User: The target is a DUF7674 domain-containing protein from Rhizobium, possibly just one domain of it: MSKDKTNQSSFEFDRSNMFEPLLEADPSFCGMWESFKRTYESDDDELPNYIALAELARHLVQNLETGNTNRFSAVFDVVERWHLTGDPYVKETATIGLLEDLQNTRLHRNTRPEDFLSWLQPETRIWWVKVQEFWTTGKLIR

The starting design is a 79-residue minibinder: MSKLKELEELVKKAAEAVKNGDKEKFRELLKEAKKDPKDKESAVLYVSAKAFVELGFINLSEEIVEALMEFRKIVQELL

The two are predicted to dock like this:
Amino acid sequence: MSKDKTNQSSFEFDRSNMFEPLLEADPSFCGMWESFKRTYESDDDELPNYIALAELARHLVQNLETGNTNRFSAVFDVVERWHLTGDPYVKETATIGLLEDLQNTRLHRNTRPEDFLSWLQPETRIWWVKVQEFWTTGKLIR
Amino acid sequence: MSKLKELEELVKKAAEAVKNGDKEKFRELLKEAKKDPKDKESAVLYVSAKAFVELGFINLSEEIVEALMEFRKIVQELL
């Protein structure tokens, strides 16, 4: 049955605009974003932002590993805003798409997921801990 | 686009494989996703994340944690 809470209006971010502030925060991701759009752009379907977030996670881990973290404060400010003011899709993809991939130890070679902790603002940190607990103990993400 | 439709079919099949506990089928589906010529690792991450979301990932009981950790190991071996 349909849910009654769908409302078209009040979120700062939805799937169509969520990357705008991210690209301003880290212009080095722009090439990957444009390539993603060319690959998946369609008249009939919305972009599969989870793919772009997987690319972003790998990009951020690579930057962490090379010490190229000068944009991280701005990037994680955007991620905090996604969690605070995004619609349900944006909030879901910010946590399950981005944070989950940043915690994927296979993507890290000489760094660890915990090396991101100092960049996480309060709301992002709450969800980071929930994702971490799911992977280590099975606690549901609520 | 045909690439997105291919990935969405893989997501549906992967979610069913997880639901059924079918690890070998899940592995085969991720290998198929990995054939993406532009970004093999992002395709693997996408299919696995969306499959878990399709199953109501945040509502799963603690008793299936061991099963999900096995499926996670398959994701890791294909990255």

What is the site like?

Expert: It is mostly helical. The target offers nonpolar surface around Tyr50, Ile51 and Ala54, and around Ile96, Phe134 and Trp135, along with charged residues such as Glu55, Arg58, Glu100 and Asp101. The structures and outcomes discussed here are computed predictions, plausible but unverified by measurement.

User: The starting design is our first reference. Is changing binder Asp39 to Leu and Phe57 to Tyr expected to increase affinity?

Expert: Yes, an increase is expected, and this becomes the reference. Asp39, in a loop, forms a salt bridge with target Arg58 but lies near the like-charged Glu55. Leu39 rests against target Ile51 and has a backbone hydrogen bond to Arg58, while binder Ser42 gains a hydrogen bond to target Glu55. In another loop, Tyr57 keeps the contacts with target Ile96 and Phe134, trades Ile141 for Trp135, and hydrogen-bonds to Glu100. Less repulsion and the new hydroxyl may both help, but their contributions cannot be separated.

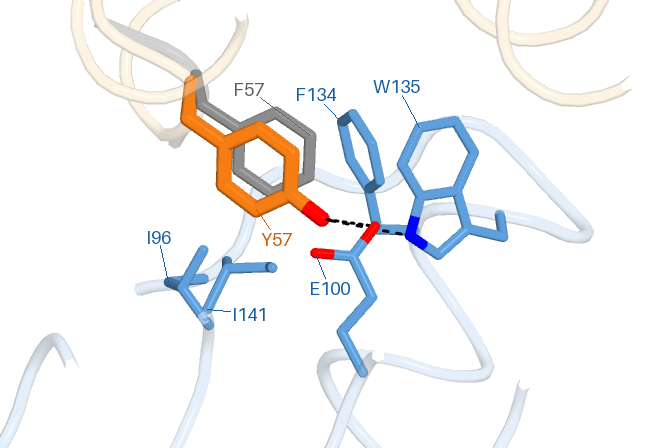
Binder Phe57 to Tyr, with the old side chain gray, the new one orange, and target Ile96, Glu100, Phe134, Trp135 and Ile141 blue. These views use one predicted model apiece and draw its polar contacts as dashes; only those that persist from model to model count as bonds in the text.

User: Should binder Ser42 to His with Leu45 to Lys be avoided?

Expert: Yes, predicted binding drops sharply, and no reliable pose emerges. Both positions are on helix 3. In the reference, Ser42 hydrogen-bonds to target Glu55 and Arg58, and Leu45 nestles among target Ala54, Arg58, Asp101 and Leu107. A ring may crowd the first spot, and a charge may be hard to bury in the second.

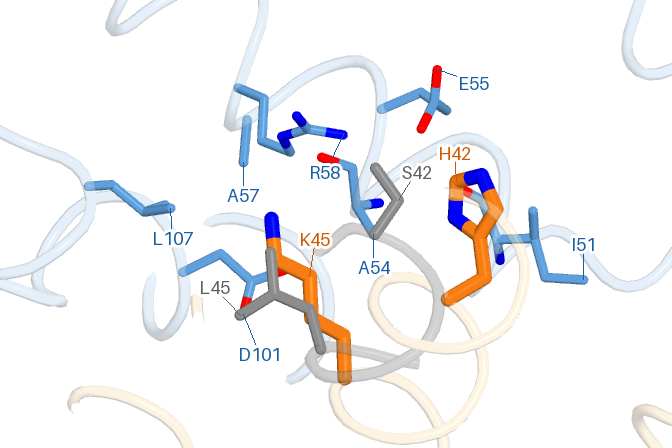
Binder Ser42 to His and Leu45 to Lys, overlaid on the reference pose near target Ala54, Glu55, Arg58 and Asp101.

User: Comment on whether binder Tyr46 to Trp favours or disfavours binding.

Expert: It strongly disfavours predicted binding. Tyr46, on helix 3, lies against target Tyr50 and Ile51, whereas the tryptophan variant cannot be placed with confidence. Being aromatic is apparently not enough, and the larger ring may not fit.

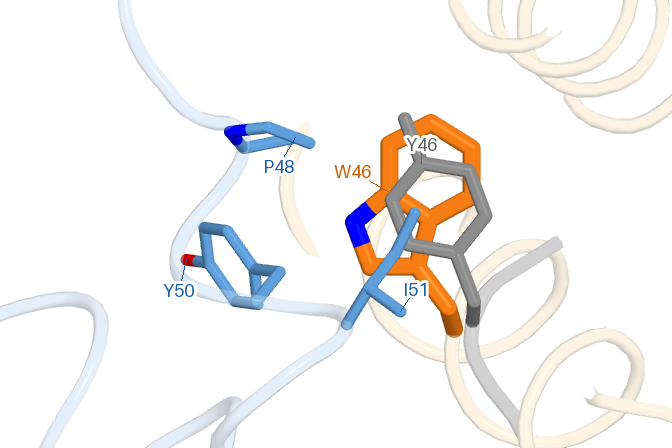
Binder Tyr46 to Trp beside target Pro48, Tyr50 and Ile51.

User: Up, down, or flat: binding after binder Glu41 to Ala and Ala49 to Leu?

Expert: Far down in the prediction, with the pose left uncertain. On helix 3, Glu41 forms a salt bridge with target Arg58, and Ala49 only grazes target Tyr50 and Ile96. The lost charge, the added bulk or both could be responsible.

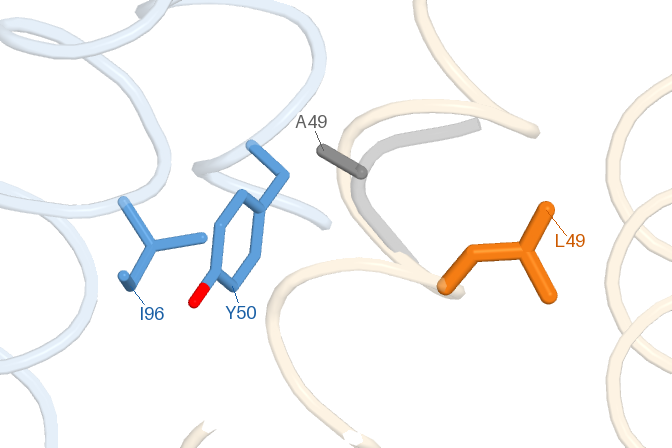
Binder Ala49 to Leu, overlaid on the reference pose near target Tyr50 and Ile96.

User: Say whether binder Tyr46 to Ile hurts or helps binding.

Expert: It is predicted to hurt badly, and the binder finds no convincing placement. Isoleucine is hydrophobic, but its short, branched shape probably cannot cover target Tyr50 and Ile51 as the flat tyrosine ring does.

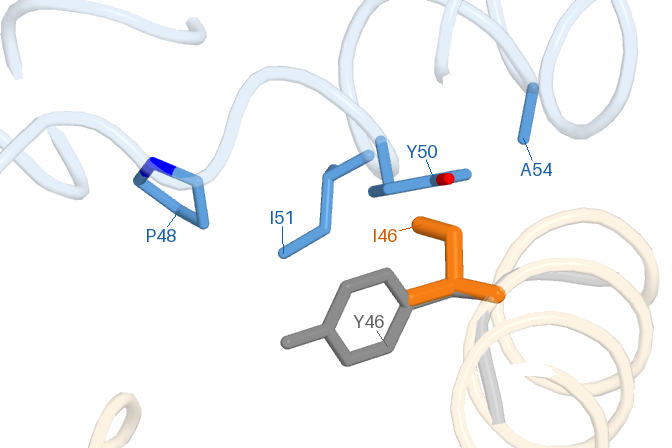
Binder Tyr46 to Ile, overlaid on the reference pose near target Pro48, Tyr50, Ile51 and Ala54.

User: Are binder Glu41 to Asp and Tyr57 to Ile together expected to increase affinity?

Expert: No; essentially no change is expected, so the reference stays. Asp41 touches target Arg58 but loses the salt bridge. Ile57 still meets target Ile96, Phe134 and Trp135, without the hydrogen bond to Glu100, and binder Leu60 gains contact with target Phe134. Neither lost polar interaction seems essential, although the new packing may compensate.

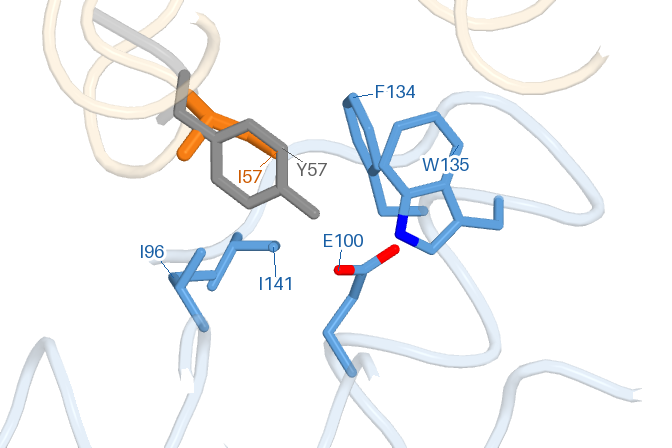
Binder Tyr57 to Ile among target Ile96, Glu100, Phe134, Trp135 and Ile141.

User: Should binder Tyr46 to Gly with Ile58 to Leu be avoided?

Expert: Yes, modelled binding falls steeply, leaving no trustworthy pose. Glycine removes the ring that meets target Tyr50 and Ile51, and it may loosen the helix. Ile58, a loop residue touching target Ile141, changes more mildly, but this round does not separate the two.

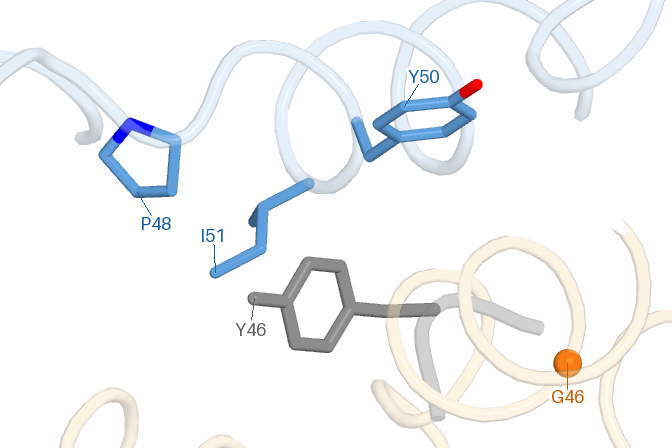
Binder Tyr46 to Gly, overlaid on the reference pose near target Pro48, Tyr50 and Ile51.

User: Does binder Leu4 to Gln with Ser42 to Phe favour or disfavour binding?

Expert: The pair heavily disfavours computed binding, and the arrangement of the complex becomes doubtful. Leu4, on helix 1, sits against target Tyr40 and Pro48, which may suit polar glutamine less well. Phe42 adds bulk and lacks the hydroxyl that bonds to target Glu55 and Arg58. Either could explain the loss.

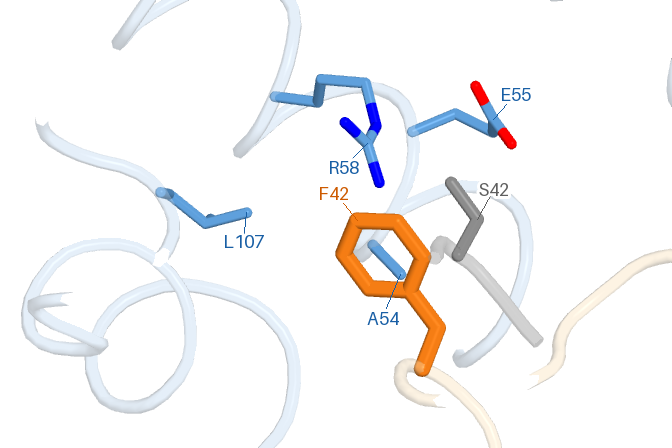
Binder Ser42 to Phe beside target Ala54, Glu55, Arg58 and Leu107.

User: Up, down, or flat: binding after binder Ser42 to Arg?

Expert: Down, by a large predicted margin, with no dependable pose. Arginine might in principle pair with target Glu55, but it would also bring positive charge near target Arg58. Small, neutral serine bonds to both, and this single replacement suggests that its fit matters.

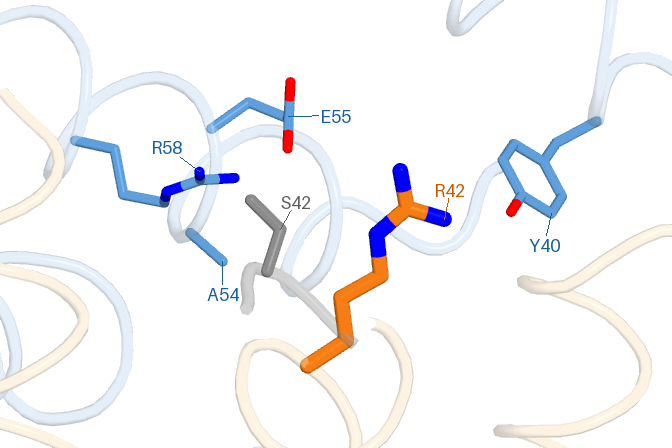
Binder Ser42 to Arg, overlaid on the reference pose near target Tyr40, Ala54, Glu55 and Arg58.

User: Say whether binder Leu39 to Asn with Tyr57 to Ile hurts or helps.

Expert: It hurts predicted binding severely, and the new contacts cannot be read reliably. The pair removes the leucine against target Ile51 and the hydroxyl bonded to target Glu100. Since binder Ile57 is tolerated alongside Asp41, suspicion falls on Asn39, though it is not tested alone.

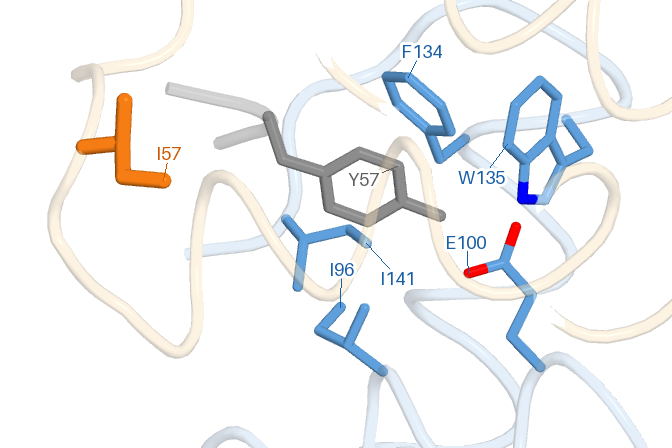
Binder Tyr57 to Ile, overlaid on the reference pose near target Ile96, Glu100, Phe134 and Trp135.

User: Is binder Leu45 to Val expected to increase affinity?

Expert: No; a large decrease is expected, with no clear placement on the target. Leucine reaches target Ala54, Arg58, Asp101 and Leu107. Valine is shorter and less suited to a helix, so it probably fills that space poorly.

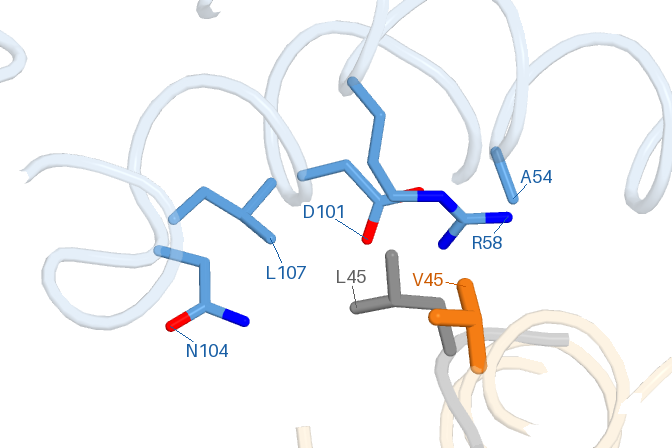
Binder Leu45 to Val among target Ala54, Arg58, Asp101, Asn104 and Leu107.

User: Should binder Glu8 to Lys be avoided?

Expert: No, it boosts predicted binding and joins the reference. Glu8, on helix 1, has no lasting contact with the target, while Lys8 forms a salt bridge with Asp45 in a target loop. The reversed charge appears to complement that acidic spot.

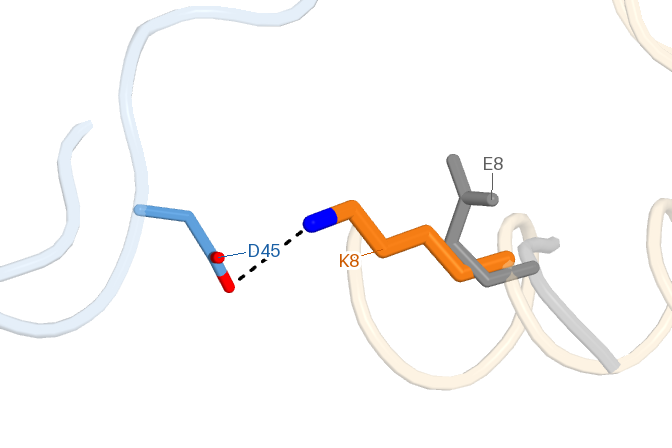
Binder Glu8 to Lys beside target Asp45.

User: Comment on whether binder Ser42 to Asn with Leu45 to Lys favours or disfavours binding.

Expert: It greatly disfavours modelled binding, and the pose is unresolved. Asparagine can hydrogen-bond, but perhaps not with serine's geometry toward target Glu55 and Arg58. Lysine again replaces the leucine beside target Ala54 and Leu107, so neither replacement can be blamed alone.

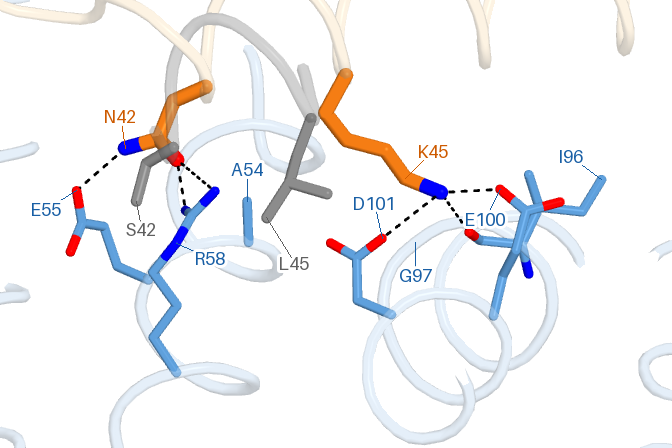
Binder Ser42 to Asn and Leu45 to Lys near target Ala54, Glu55, Arg58, Glu100 and Asp101.

User: Up, down, or flat: binding after binder Tyr46 to Ile, now with Lys8 present?

Expert: Far down again in the prediction, still without a credible pose. The added salt bridge apparently cannot make up for losing the ring against target Tyr50 and Ile51.

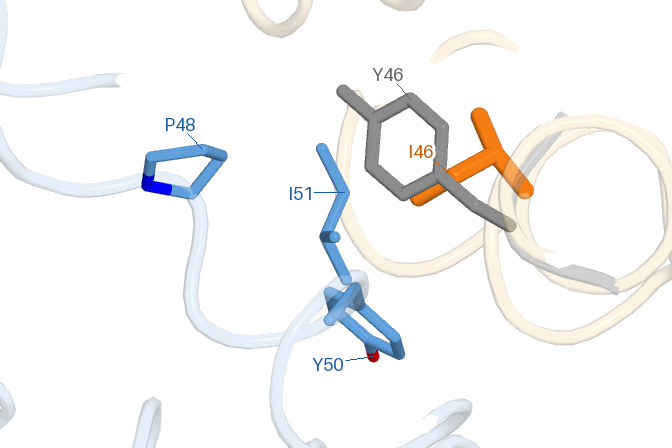
Binder Tyr46 to Ile, overlaid on the reference pose near target Pro48, Tyr50 and Ile51.

User: Say whether binder Ala51 to Val hurts or helps.

Expert: It helps predicted binding greatly and is carried into the reference. Neither side chain at this helix 3 position steadily touches the target, so direct contact does not explain the gain. The neighbouring binder Phe52 leaves target Trp135 and meets Ile96, Phe134 and Ile141. Valine may adjust the binder's own packing so that this ring sits better.

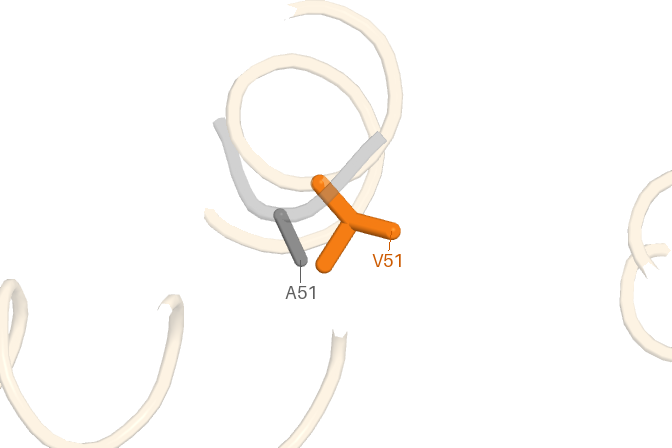
Binder Ala51 to Val, with no target residue close enough to be drawn.

User: Is binder Ser42 to Tyr expected to increase affinity?

Expert: No; a large decrease is expected. Tyr42 lies against target Ala54, Glu55 and Arg58 but loses serine's hydrogen bonds. Binder Leu39 loses its backbone bond to target Arg58, binder Leu45 stops touching that arginine, and binder Asn59 loses its hydrogen bond to target Arg142. Binder Phe52 regains target Trp135. Such scattered changes suggest that the bulky ring shifts the whole interface.

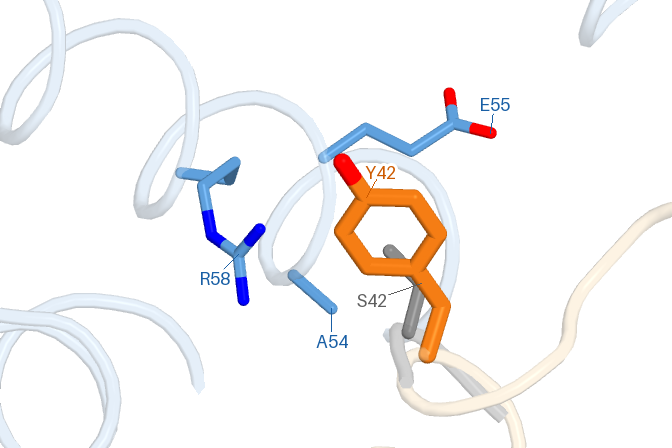
Binder Ser42 to Tyr beside target Ala54, Glu55 and Arg58.

User: Should binder Gln76 to Glu be avoided?

Expert: Not necessarily; it is predicted to be about neutral, and the reference stays. Gln76, on helix 4, hydrogen-bonds to target Asn104 and has both a backbone hydrogen bond and packing with target Arg106. Glu76 keeps only the packing and forms no salt bridge. Those bonds may matter little, or general charge attraction may offset their loss.

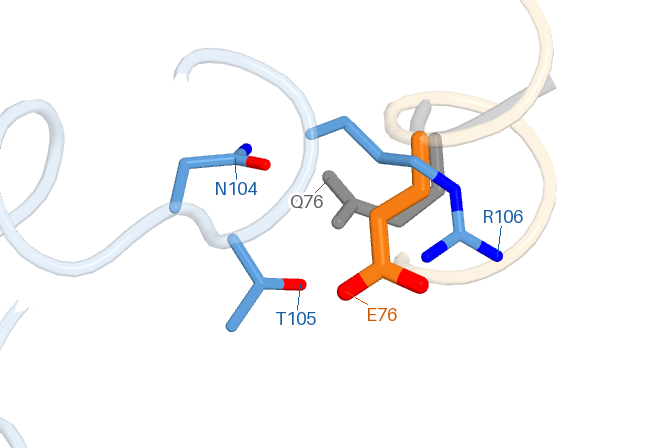
Binder Gln76 to Glu beside target Asn104, Thr105 and Arg106.

User: Which design comes out best overall?

Expert: The one carrying Glu8 to Lys, Asp39 to Leu, Ala51 to Val and Phe57 to Tyr. It has a confidently modelled interface and is predicted to bind far better than the start.

Its sequence is: MSKLKELKELVKKAAEAVKNGDKEKFRELLKEAKKDPKLKESAVLYVSAKVFVELGYINLSEEIVEALMEFRKIVQELL

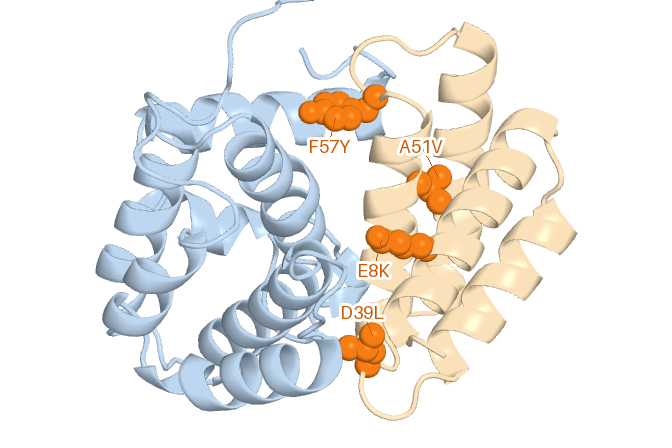
The whole final complex, with the target pale blue, the binder pale orange, and side chains that differ from the start as orange spheres.

User: What does this target want from a binder?

Expert: The predictions favour a closely fitted helix 3. That means small, hydrogen-bonding Ser42 at target Glu55 and Arg58, Leu45 reaching target Ala54 and Leu107, and Tyr46 against target Tyr50 and Ile51. They also favour valine at binder position 51, seemingly because it helps binder Phe52 cover target Ile96, Phe134 and Ile141.

Around that core, they favour binder Leu39 near target Ile51, together with a sizeable, largely nonpolar residue at binder position 57. Lysine is preferred to glutamate at binder position 8, although its bridge to target Asp45 is not among the final design's steady contacts. Binder positions 41 and 76 appear to tolerate similar side chains.

What the predictions advise against is bulk at binder position 42, shortening or probably charging Leu45, and exchanging Tyr46 for a larger ring or a smaller nonaromatic residue.